# Fitting a nanobody to a Rieske domain-containing protein

This site on a Rieske domain-containing protein from Streptomycetaceae mixes tryptophan, proline and leucine with acidic, basic and amide side chains. A binder has to cover the greasy parts while compensating any polar group it takes out of water. Every structure and binding effect here is a model prediction, not an experimental finding.

The target: MGSIGTARLLICNGGESALELTVEPWAETHQLLPKQTWVVVTHSPAADGSWSGTLRKNQPLQVDHRPESITVWVNGNCFHLSDADENVIDSADWHCPAQGAFS

The starting nanobody: QVQLVESGGGLVQAGGSLRLSCAASGFTDPIWYIRWYRQAPGKEREWVAAINWDGGITYYADSVKGRFTISRDNAKNTVYLQMNSLKPEDTAVYYCNVVTLDEYGRPQEYWGQGTQVTVSA

In silico complex, binder last:
């Protein structure tokens, strides 16, 4: 039995202007407002929880920053986007076993 | 020199099936993702499905989950979209999208010209 491979990324907009945040490959786009902090969570597709079978070997996430945007490329099989208080903003795969049942 | 050639579109009745192909050639950088998008007349282009090239991980929009299947043939550098249980709302031009990584790890996107899928009631 393997453990569930989890990766977390905190993103804080410390500036004065909104940032367009996109989660790929799902093409999910949101506006991250000044002073907001969001958390992106993803889980490994491997049964043993490893990331070794993903592109870029053991890199669960890639962040590409541009002046007015952030793109988070996810190498896991799901994403979960929440604010700092764990209020759900968006997700792909509402029934992801690693996060339990989401309604 | 980079070429993306979509094929397999056509006219089909509701409930029918089609298989789209995207043949990729001429890329010098490694392919990270191959994705399908679609655009209906007067609508914005929308994401449909993706496959992570090396790991074979597949991703689907909620509107097509359970009906469409993305797959690959690495020997031919070709990605397929098997579309089953087609509905009139699936009518669109379907575009292949390739994401590569350059030697510095920067993503670059390439688009095909599209193939028309028309689903009649």
């Amino acid at each position: 039995m393997g453990s569930i491979g989890t990766a977390r990324l905190l993103i804080c907009n410390g500036g004065e202007s909104a940032l367009e945040l996109t989660v790929e490959p799902w093409a999910e786009t949101h506006q991250l407002l000044p002073k907001q902090t969001w958390v992106v969570v993803t889980h490994s597709p491997a049964a043993d929880g490893s990331w070794s079978g993903t592109l870029r070997k053991n890199q669960p996430l890639q962040v590409d920053h541009r002046p007015e945007s952030i793109t988070v490329w996810v190498n896991g099989n799901c994403f979960h986007l929440s604010d700092a208080d764990e209020n759900v903003i968006d997700s792909a795969d509402w029934h992801c076993p690693a996060q339990g049942a989401f309604s | 020199q980079v070429q993306l050639v979509e094929s397999g579109g056509g006219l089909v009745q509701a409930g029918g099936s089609l298989r789209l192909s995207c043949a990729a050639s001429g890329f010098t950088d490694p392919i990270w993702y191959i994705r399908w998008y679609r655009q209906a007349p007067g609508k914005e282009r929308e994401w449909v499905a993706a496959i992570n090239w090396d790991g074979g991980i597949t991703y689907y929009a909620d509107s097509v989950k359970g009906r469409f299947t993305i797959s690959r043939d690495n020997a031919k550098n070709t990605v397929y979209l098997q579309m089953n249980s087609l509905k009139p709302e699936d009518t669109a031009v379907y575009y292949c999208n390739v994401v590569t990584l350059d030697e510095y790890g920067r993503p670059q996107e390439y688009w095909g010209q599209g193939t028309q899928v028309t689903v009649s009631a």

Numbering runs sequentially along each chain, without an antibody scheme. Substitutions are always in the binder, and each design is made from and compared with the best so far, the working design.

## W32T/Y33A

In CDR1, W32 lies against the target's L55, Q62 and W73, and Y33 against its P25 and W73. Both hydrogen-bond to target N75, and Y33 also to the V74 backbone. How does W32T/Y33A fare?

Far worse, by prediction, with no reliable pose. Removing two neighbouring rings probably strips away too much packing surface.

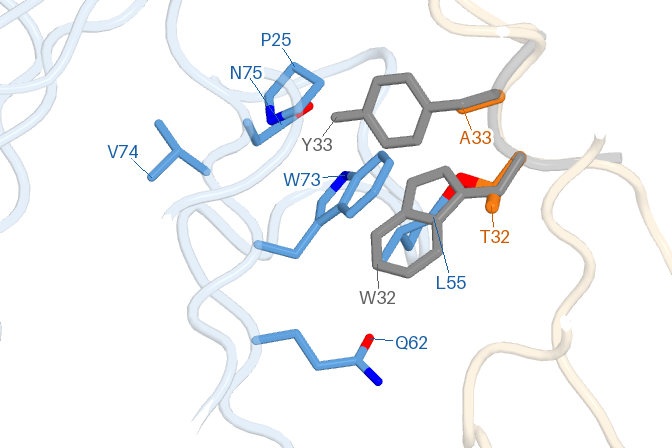
W32T/Y33A near target P25, L55, W73 and N75, with old side chains gray, new ones orange and target residues blue. Each close-up shows one of several predicted models, with close polar atoms joined by dashes; some don't hold up in repeat predictions, and the text doesn't count them.

## G55P/P107D

G55 in CDR2 grazes the target's G53, while P107 in CDR3 rests on its D64 and W73. Would I regret ordering G55P/P107D?

Probably: predicted binding falls sharply, and the pose is uncertain. Proline may strain CDR2, or the new aspartate may repel target D64.

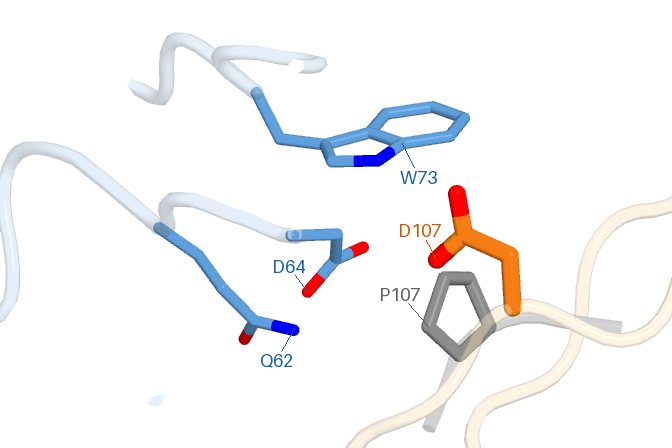
P107D laid onto the earlier design's pose, beside target Q62, D64 and W73.

## Y33L/R35Y

Y33 both packs and hydrogen-bonds, while nearby R35 forms a salt bridge with the target's E24 and touches its W73. Does Y33L/R35Y bind more tightly?

No, modelled binding is essentially unchanged. L33 keeps the packing on target P25 and W73, and Y35 hydrogen-bonds to E24 and meets P25. The hydrogen bonds from position 33 look dispensable, at least in this pairing.

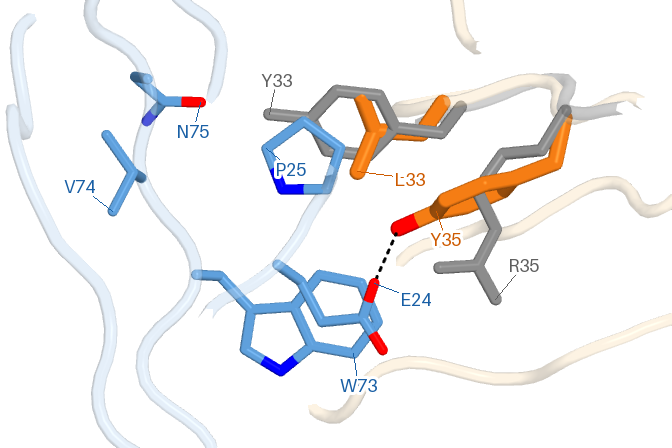
Y33L/R35Y with target E24, P25, W73 and N75.

## W32T/Y33I

The rings of W32 and Y33 together span the target's P25, L55 and W73. How does W32T/Y33I affect the favourability of binding?

The computed favourability goes down, and no convincing pose emerges. Since leucine can be tolerated at 33, suspicion falls on the loss of W32, though branched isoleucine could also fit poorly.

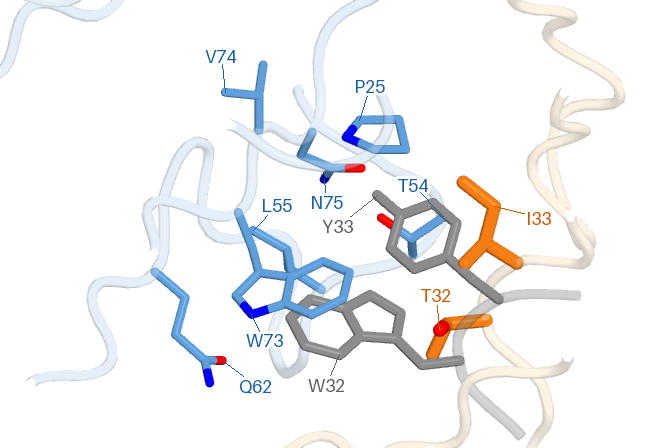
W32T/Y33I with target P25, L55, Q62, W73 and N75.

## A50I/L101K

A50 in CDR2 touches the target's P25, and L101 in CDR3 leans on its R56. Would dropping A50I/L101K mean missing a better binder?

No, expected binding declines steeply, leaving no dependable pose. Isoleucine may crowd target P25, and lysine would bring positive charge toward R56.

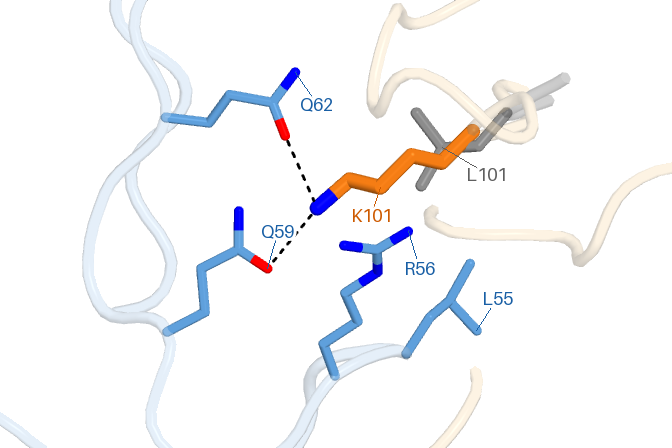
L101K with target L55, R56, Q59 and Q62.

## R35K/Y59F

R35 pairs with the target's E24. Y59 covers target P25 and W26 and hydrogen-bonds to the G76 backbone. How does binding shift with R35K/Y59F?

It hardly shifts in the model. K35 preserves the salt bridge, and F59 keeps its packing and adds target N77. The ring at 59 seems to matter more than the hydroxyl.

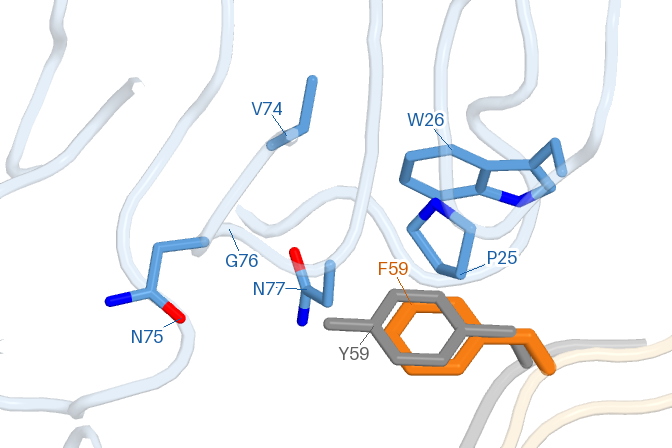
Y59F with target P25, W26, G76 and N77.

## Y33F/G105D

Y33 hydrogen-bonds to the target's V74 and N75, while G105 in CDR3 offers just a backbone hydrogen bond to its Q62. How does Y33F/G105D fare?

It is predicted to fare better and becomes the working design. F33 still covers target P25 and W73. D105 keeps the backbone bond and adds packing and a salt bridge with target R56. That charge pair is a plausible source of the gain, although neither substitution is tested alone.

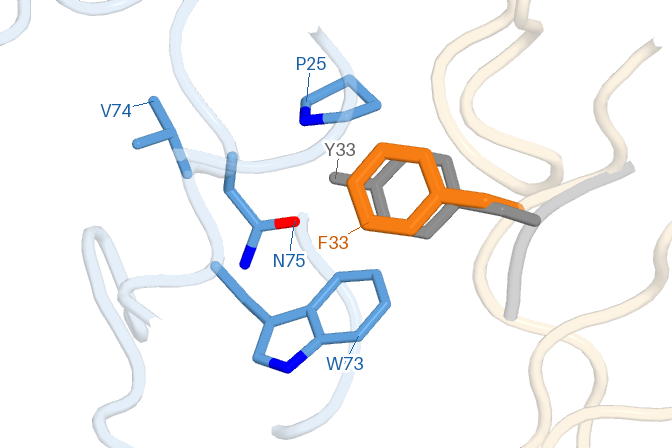
Y33F with target P25, W73, V74 and N75.

## N52V

In the working design, N52 of CDR2 hydrogen-bonds to the target's N75. Is N52V an order I'd regret?

Probably, as computed binding gets much worse. V52 only brushes target G53, and binder I57 loses N77, though Y59 gains packing on G76. Valine cannot replace the amide's hydrogen bond, which may matter more now that position 33 no longer bonds to target N75.

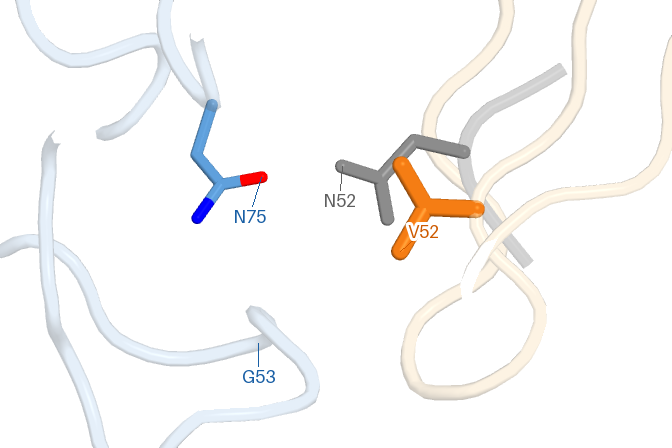
N52V with target G53 and N75.

## G55T/V99T

G55 has no lasting target contact, and V99 in CDR3 sits against the target's W73. Does G55T/V99T bind more tightly?

Yes, by prediction, and both substitutions are carried forward. T55 reaches target P45 and T54, binder D54 gains contact with L55, and T99, shaped much like valine, stays on W73. Extra CDR2 packing may explain the improvement, but T99 could contribute.

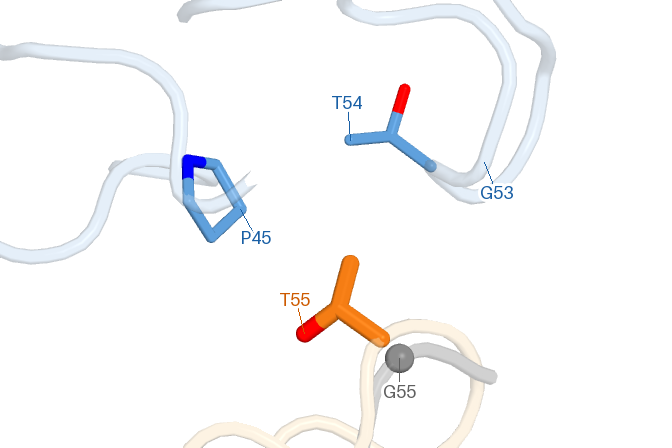
G55T with target P45, G53 and T54.

## P30L/A50V

P30 in CDR1 rests on the target's L55, and A50 on its P25. What does P30L/A50V do to the favourability of binding?

It drops steeply in the model. L30 only skims target L55 and R56. V50 still touches P25, but the binder's framework W47 loses its hydrogen bond to the P25 backbone and its contact with A27, while R35 leaves W73. Both designs enlarging A50 suffer, suggesting a tight space, though each carries another change.

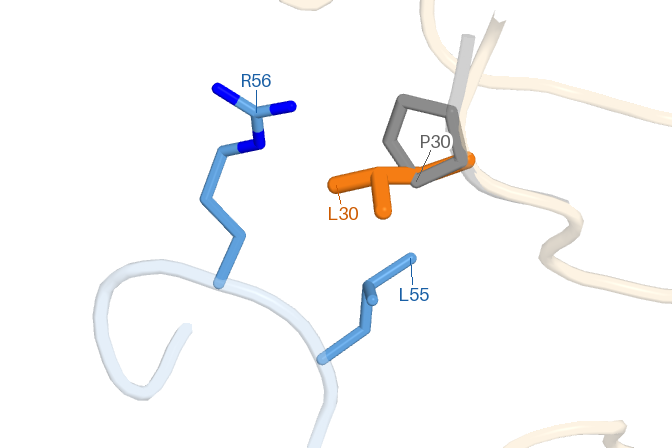
P30L with target L55 and R56.

## R35I/L101M

R35 now bridges to the target's E24, hydrogen-bonds to the P25 backbone and packs against P25 and W73. L101 touches target L55. Would skipping R35I/L101M cost us a better binder?

No, predicted binding is far weaker, and the placement is unreliable. Unlike lysine or tyrosine, isoleucine offers target E24 no polar partner, which may be the trouble.

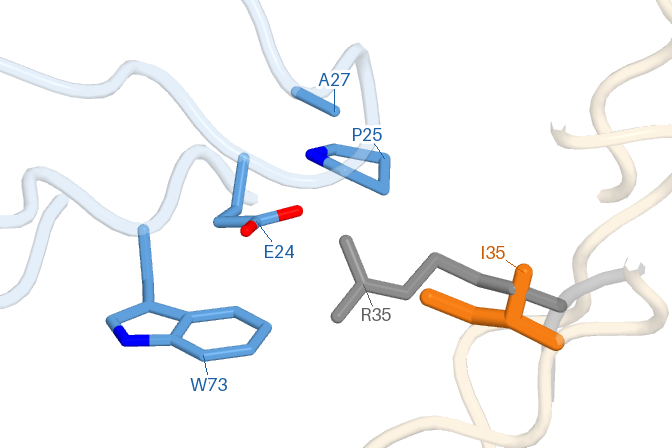
R35I with target E24, P25, A27 and W73.

## R35G/L101R

The same two binder residues hold the target's E24 and L55, respectively. Which way does binding shift with R35G/L101R?

Downward, the model says. G35 makes no stable contact. R101 keeps target L55 and hydrogen-bonds to Q59 and Q62, but sits near the like-charged R56. Binder W32, T55 and Y59 also shed contacts. The new bonds apparently cannot offset these costs.

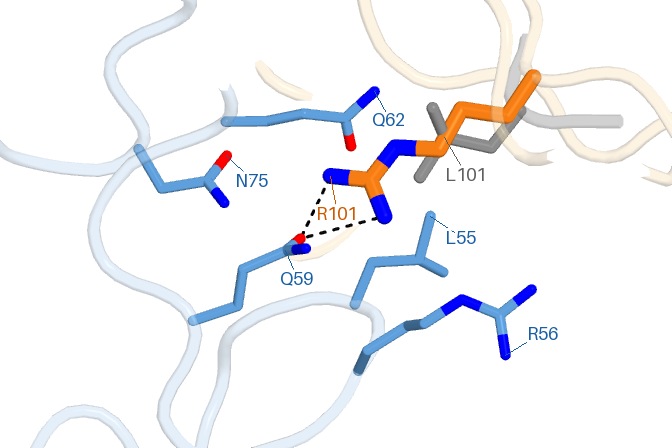
L101R with target L55, R56, Q59 and Q62.

## T55W/L101A

T55 lies against the target's P45 and T54, and L101 against its L55. How does T55W/L101A compare?

It is expected to fare worse. W55 adds target W51 and G53, but A101 scarcely reaches L55 or R56. Binder N52 loses its hydrogen bond to target N75, D102 its backbone bond to R56, and Y59 its contact with N77. More surface in one spot seems not to repay losses elsewhere.

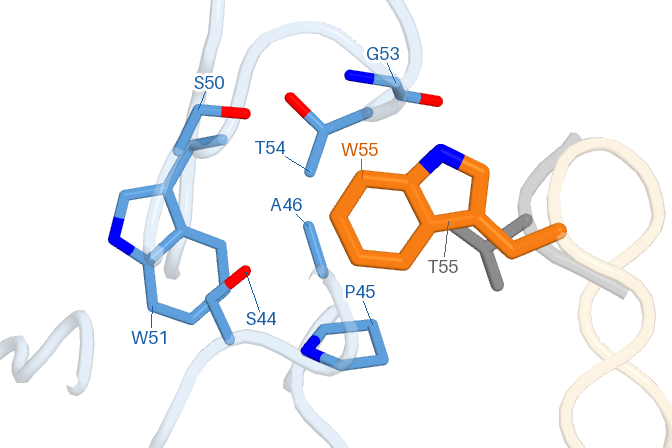
T55W with target P45, W51, G53 and T54.

## I57D

I57 in CDR2 packs against the target's P45 and N77. Would I regret ordering I57D?

Very likely: modelled binding is much weaker. D57 hardly reaches either residue, and binder T55 loses target T54. A short, charged side chain is probably a poor cover for the nonpolar proline ring.

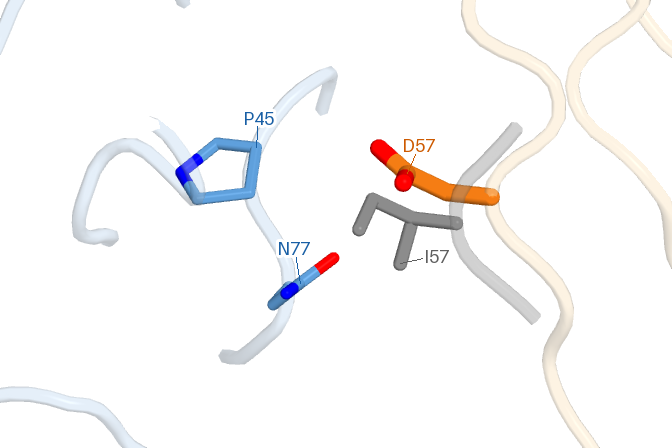
I57D with target P45 and N77.

## D54A

The binder's D54, in CDR2, touches the target's T54 and L55. Does D54A bind more tightly?

Yes, in the prediction, making it the new working design. A54 keeps target L55, and binder L101 gains R56, although positions 54 and 55 both let go of target T54. Alanine probably avoids the cost of pulling an unpaired carboxylate out of water beside a leucine.

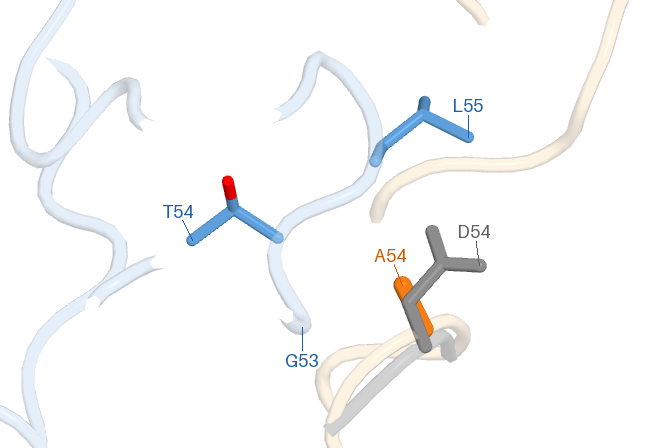
D54A with target G53, T54 and L55.

## F33Y/L101M

F33 covers the target's P25 and W73, and L101 its L55 and R56. How does F33Y/L101M change the favourability of binding?

The computed favourability falls. Both residues keep their packing, and Y33 regains the hydrogen bond to the target's V74 backbone, while binder R35 loses its packing on P25. These small differences do not clearly explain the decline.

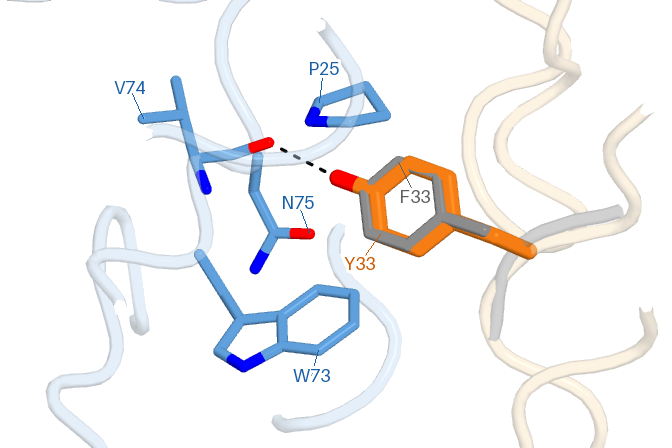
F33Y with target P25, W73, V74 and N75.

## R35I/D105E

R35 and D105 form salt bridges with the target's E24 and R56, respectively. If I drop R35I/D105E, do I miss a better binder?

No, predicted binding declines sharply, without a trustworthy pose. Glutamate preserves the charge at 105, so R35I, shared with an earlier large loss, is the likelier cause, though the longer acid may also fit badly.

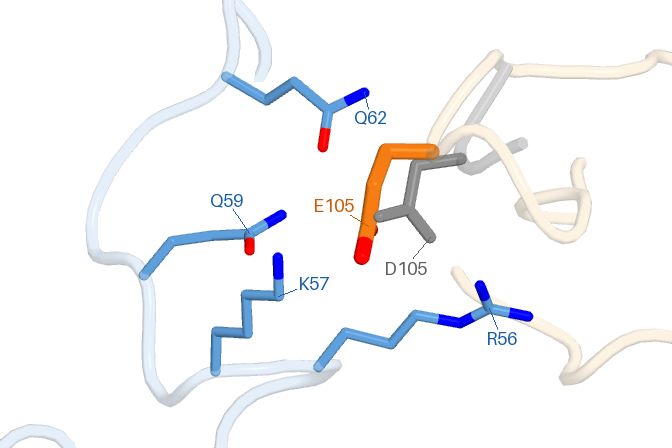
D105E with target R56, K57, Q59 and Q62.

## What this target wants from a binder

The best design carries Y33F/D54A/G55T/V99T/G105D. It has a confidently modelled interface and is predicted to bind far better than the starting nanobody.

Its sequence: QVQLVESGGGLVQAGGSLRLSCAASGFTDPIWFIRWYRQAPGKEREWVAAINWATGITYYADSVKGRFTISRDNAKNTVYLQMNSLKPEDTAVYYCNVTTLDEYDRPQEYWGQGTQVTVSA

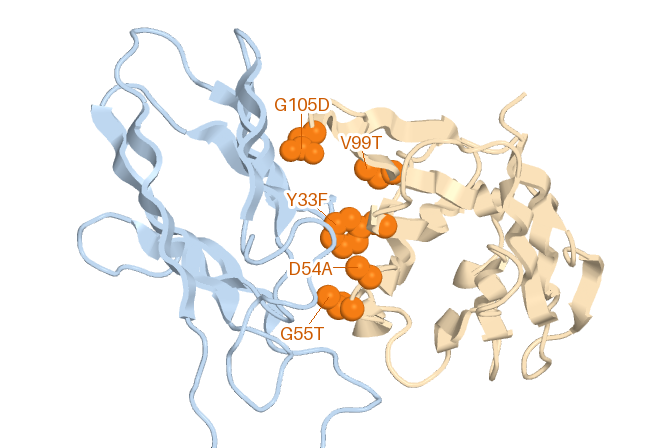
The final complex, with the target pale blue, the binder pale orange and side chains that differ from the start as orange spheres.

The predictions favor broad nonpolar cover for the target's P25, W26, L55 and W73, supplied by binder W32, F33, W47 and an aromatic ring at 59. Around these, they favor a hydrogen-bonding partner for target E24 at 35 (arginine, with lysine or tyrosine tolerated), aspartate at 105 facing target R56, and asparagine at 52 for target N75.

The single substitutions give the clearest evidence: keep N52 and the hydrophobic I57, and prefer alanine to aspartate at 54. Paired substitutions more tentatively support threonine at 55 and 99, leucine at 101, and the prolines at 30 and 107. They also argue against shrinking W32, enlarging A50, putting proline or tryptophan at 55, leaving target E24 without a partner, or placing like charges beside target R56 and D64.